Side-chain substitutions in a minibinder against an SseB-like protein

The starting design is an 89-residue minibinder that sits on its target mainly through helices 3 and 4 and its C-terminal tail. The target is the type III secretion system SseB-like protein of Salana multivorans, possibly just one domain of it. Nothing here is measured: all structures and outcomes are computed predictions.

Target: MSTGPSVPHDHDEIDDGAEELTPAEELALQAAWQDAFRLEDWIFIARGVGDQVTPLAFETPEGGVIAVFTSKELALEFGLAIGLPEEEAGFQLAIPRTSCVEWLLQFVDDGVSAAVLDPGTTDAAVMLAALPHVEQLALAAADDAPGEGATGEES

Starting binder: SEEEYKKYLKKLAKKYIKKIKEVFKENKDPEEKKRKVEEVLKELYEKVKDSHEGRKYMYFKFLRFIRTLSPENRKIVSFLMYKVMYKPR

Helix 3 lies along target T60 to E62 and reaches acidic residues near the target's N-terminus. Helix 4 rests on target E77, F78 and the loop from P119 to T122, while the tail makes backbone hydrogen bonds with target A57 and E59. Each mutant is built on the incumbent, the best design so far, and compared with it. Target residues are always labelled as such.

The R67->L mutant's predicted binding underperforms the incumbent. In helix 3, arginine donates a hydrogen bond to the backbone of target D123. Leucine cannot, and only grazes target E25, so it seems to offer little in exchange.

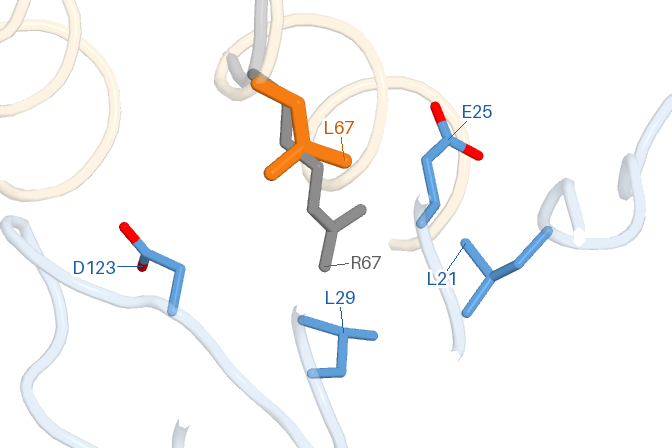
R67->L near target L21, E25, L29 and D123, with the old side chain gray, the new one orange and target residues blue. These views use one predicted model apiece and draw its polar contacts as dashes; the discussion ignores those that don't recur across predictions.

Introduced together, R64->E, I66->L and K75->R are a large predicted setback. L66 and R75 keep their predecessors' contacts. R64, in helix 3, loses its backbone hydrogen bonds to target G17 and E20, and its salt bridge with target E25 becomes a meeting of like charges. That reversal is the natural suspect, though it is not tested alone.

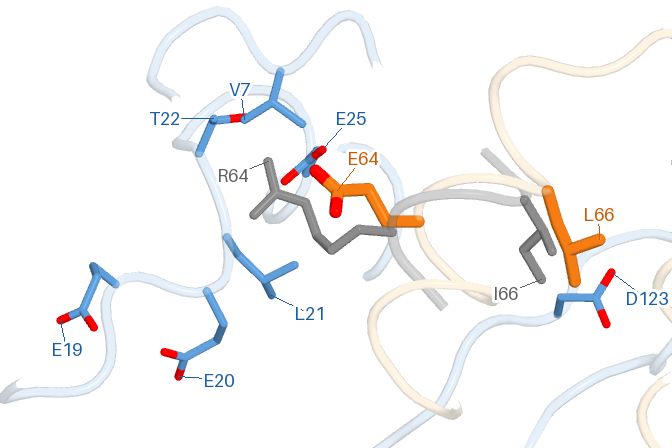
R64->E and I66->L near target E20, L21, E25 and D123.

Given R67->H, the model expects diminished binding. Histidine keeps the hydrogen bond to target D123 and adds packing on target L21, L29 and D123. The contacts don't explain the drop, but that bond is evidently not enough.

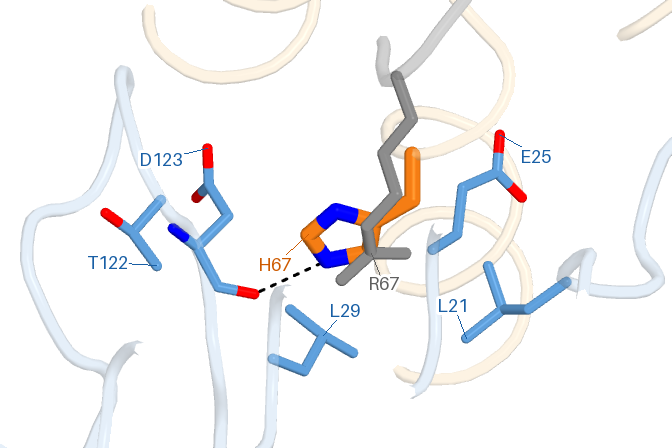
R67->H near target L21, L29 and D123.

P88->D is likely detrimental to binding. The tail proline rests on target F58, whereas aspartate only skims it and target R47, L56 and A57. A carboxylate is probably a poor match for this largely nonpolar spot.

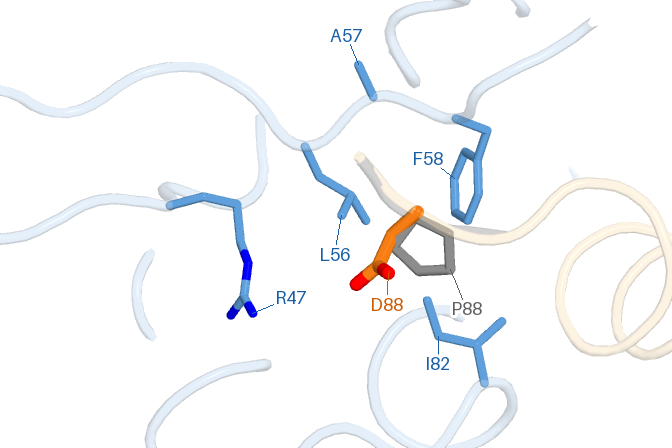
P88->D near target R47, L56, A57 and F58.

Predicted binding for S78->Y falls far below the incumbent's. This helix 4 serine hydrogen-bonds to target D123 and the backbone of target G120. With tyrosine the model cannot place the binder reliably, which suggests there is no room for a ring.

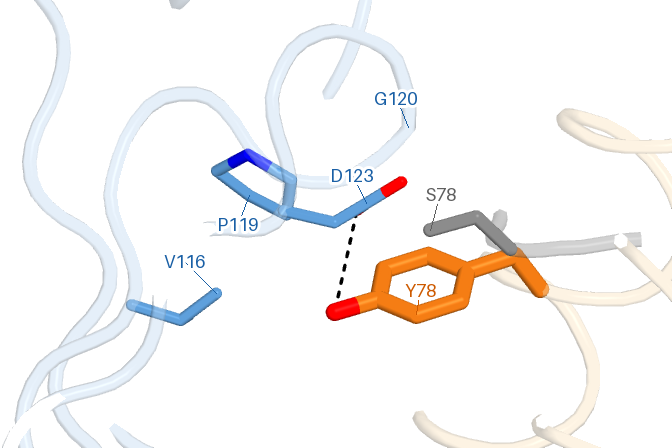
S78->Y near target P119, G120 and D123.

The combination R67->P, F79->K and Y82->M is a severe predicted setback, and no dependable complex emerges. Proline can disrupt helix 3, while helix 4 loses both rings that cover target F78 and P119 and gains a charge there. Any of these could be responsible.

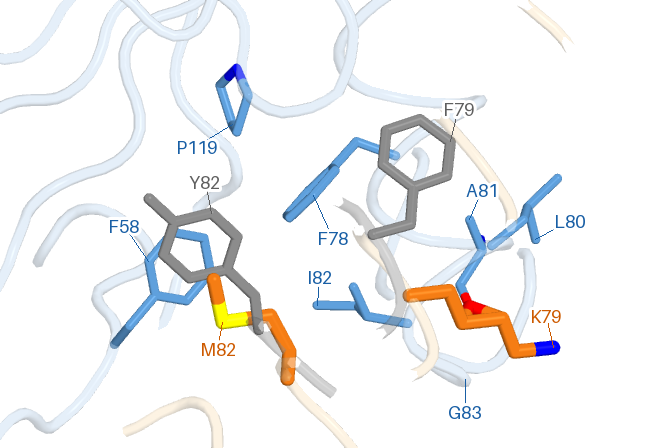
F79->K and Y82->M near target F58, F78, A81 and P119.

With F79->L, the model expects greatly diminished binding. Phenylalanine spans target E77, F78, A81, P119 and G120, and leucine no longer reaches target E77 or P119. In this background the smaller footprint appears costly, despite some new packing elsewhere.

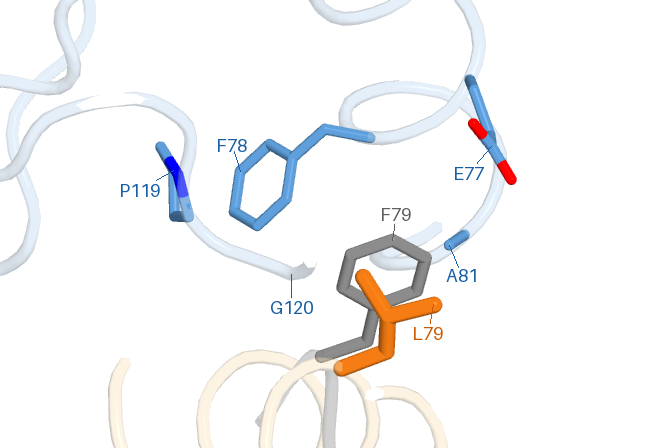
F79->L near target E77, F78, A81, P119 and G120.

K75->L is likely to be strongly detrimental. Leucine still touches target G120 but gives up the salt bridge with target E77, and F79, a turn along helix 4, slips off target E77 and P119. The lysine's charge may help seat the helix.

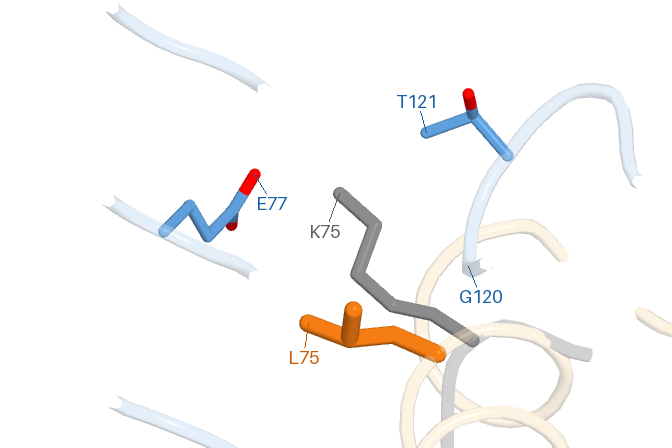
K75->L near target E77, G120 and T121.

The mutant with K10->R, Y57->D and R89->Q trails the incumbent in predicted binding. Position 10 hardly meets the target, and 57 has no lasting contact. Q89 keeps the backbone bond to target A57 but loses arginine's salt bridge with target E59, its hydrogen bond to the backbone of target D110 and most of its packing. That is the likeliest cause, although the others could affect the fold.

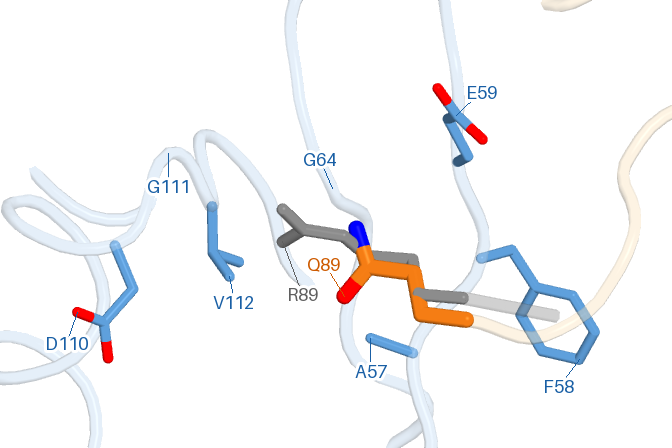
R89->Q near target A57, F58, E59 and D110.

Together, K10->L, K56->V and P88->D are a major setback for modelled binding. L10 stays peripheral. V56, in helix 3, still lies against target P61 and E62 but cannot form lysine's salt bridge with the latter. D88 this time pairs with target R47 and packs on target L56 and F58, without rescuing the combination.

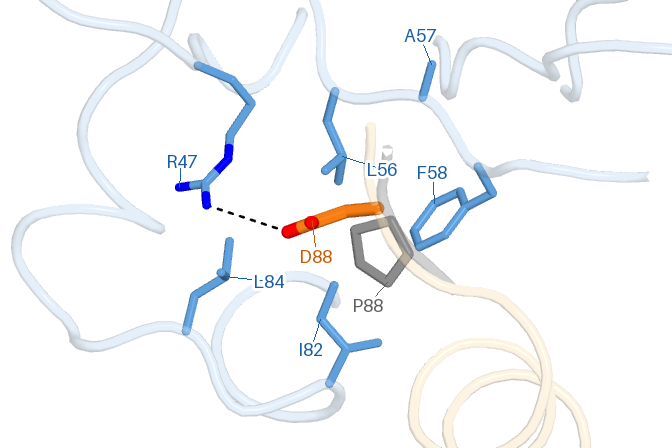
P88->D near target R47, L56 and F58.

Given R35->K, Y82->F and P88->I, the model expects improved binding, and this mutant becomes the incumbent. Position 35, in helix 2, makes no stable target contact either way. F82 keeps tyrosine's contacts with target F58, F78 and P119 and adds target V116, while I88 covers target L56 as well as F58. A fuller hydrophobic fit plausibly outweighs R64's lost backbone hydrogen bonds, though no single substitution can take the credit.

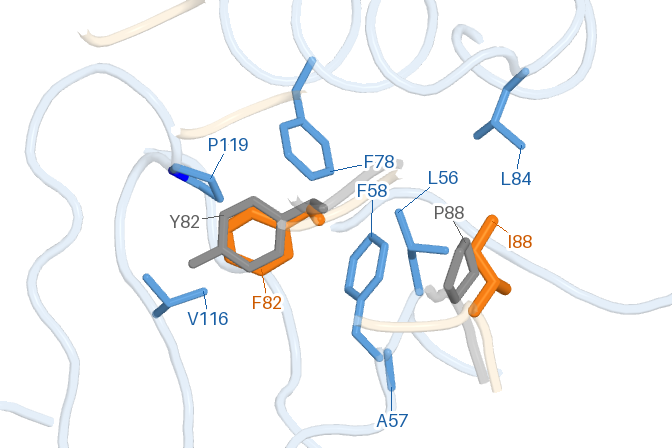
Y82->F and P88->I near target L56, F58, F78, V116 and P119.

R74->Y, F79->L and K83->R, all in helix 4, are likely about neutral as a set, so the incumbent stays. Y74 trades a salt bridge with target D123 and a backbone bond to target T122 for hydrogen bonding and packing on target D123. R83 adds a bond to the backbone of target A81. L79 again covers less than phenylalanine, so its earlier penalty may be offset here or depend on the background.

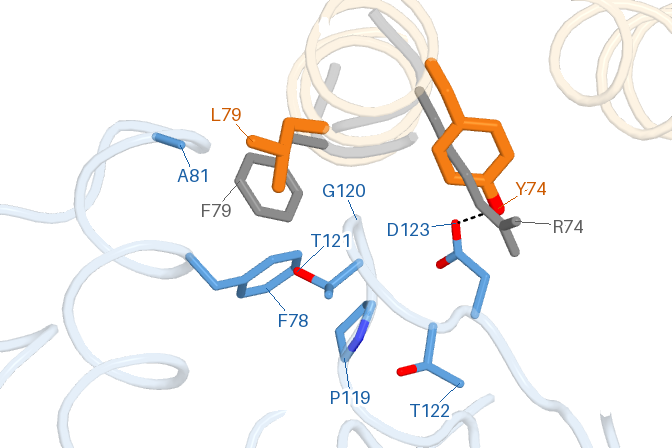
F79->L and R74->Y near target F78, A81, P119 and D123.

The R67->F mutant's predicted binding outperforms the incumbent, which it replaces. In this background R67 merely brushes target L21, so there is little to lose. Phenylalanine lies against target D123, and R64 regains its bond to the backbone of target E20, although R74 lets go of target T122 and D123. A broad ring may suit this site, but leucine and histidine were tried in a different background, so the comparison is imperfect.

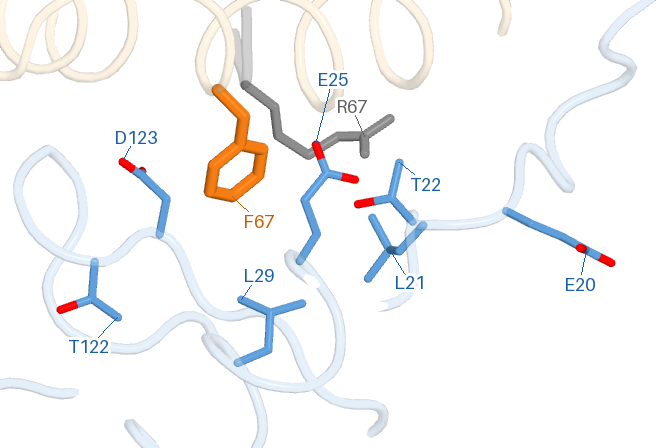
R67->F near target L21, E25, L29 and D123.

Introduced into this binder, S78->D is a predicted setback. Aspartate keeps the bond to the backbone of target G120 but puts a negative charge beside target D123, where serine made a hydrogen bond. Repulsion is the probable cost.

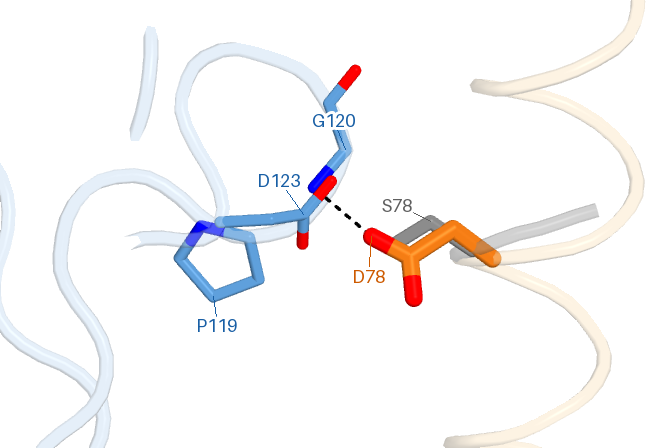
S78->D near target P119, G120 and D123.

With F60->R, S70->P and I88->P, the model expects essentially unaltered binding, and the incumbent is kept. R60, in helix 3, gains a salt bridge with target E62 as K56 loses its own. Loop position 70 has no persistent target contact. P88 gives up target L56, while R74 recovers its bonds to target T122 and D123, so gains and losses may cancel.

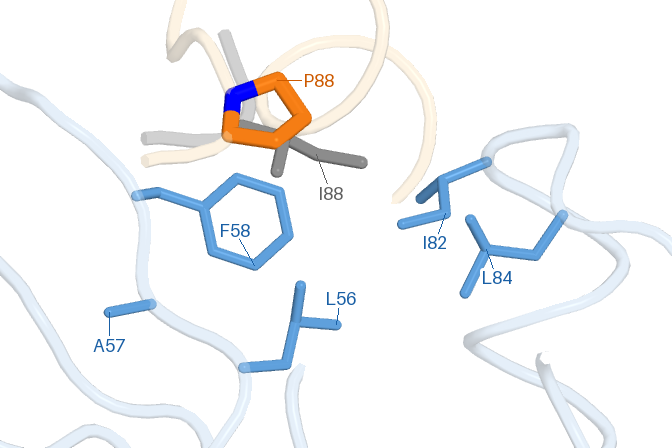
I88->P near target L56, A57 and F58.

The best design overall carries R35->K, R67->F, Y82->F and P88->I. It is predicted to bind far better than the start, with a confidently modelled interface.

Final binder: SEEEYKKYLKKLAKKYIKKIKEVFKENKDPEEKKKKVEEVLKELYEKVKDSHEGRKYMYFKFLRFIFTLSPENRKIVSFLMFKVMYKIR

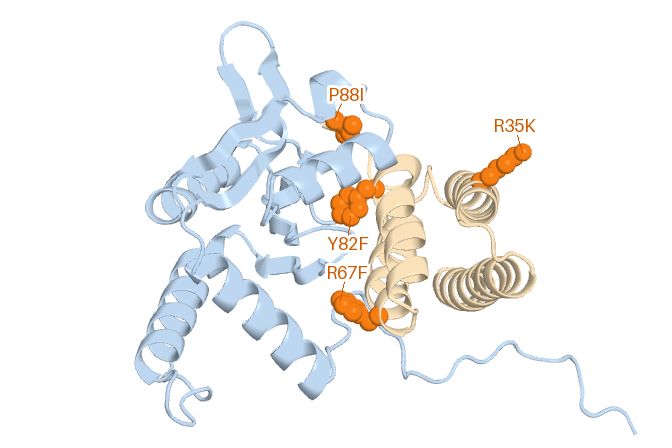
The whole final complex, with the target pale blue, the binder pale orange and side chains that differ from the start as orange spheres.

For this target, the predictions favor a hydrophobic center flanked by positive charges. The center is F79 and F82 over target F78 and P119, with I88 on target L56 and F58, though the evidence for 82 and 88 comes from combinations. F67 is favored against target D123, and position 78 wants a small, neutral hydrogen-bonding residue such as serine. Keep K75 opposite target E77 and, on less direct evidence, K56 opposite target E62, R89 opposite target E59, and R64 by target E20 and L21. The predictions argue against bulk at 78, acids at 78, 88 and probably 64, and leucine at 75 or, on its own, at 79.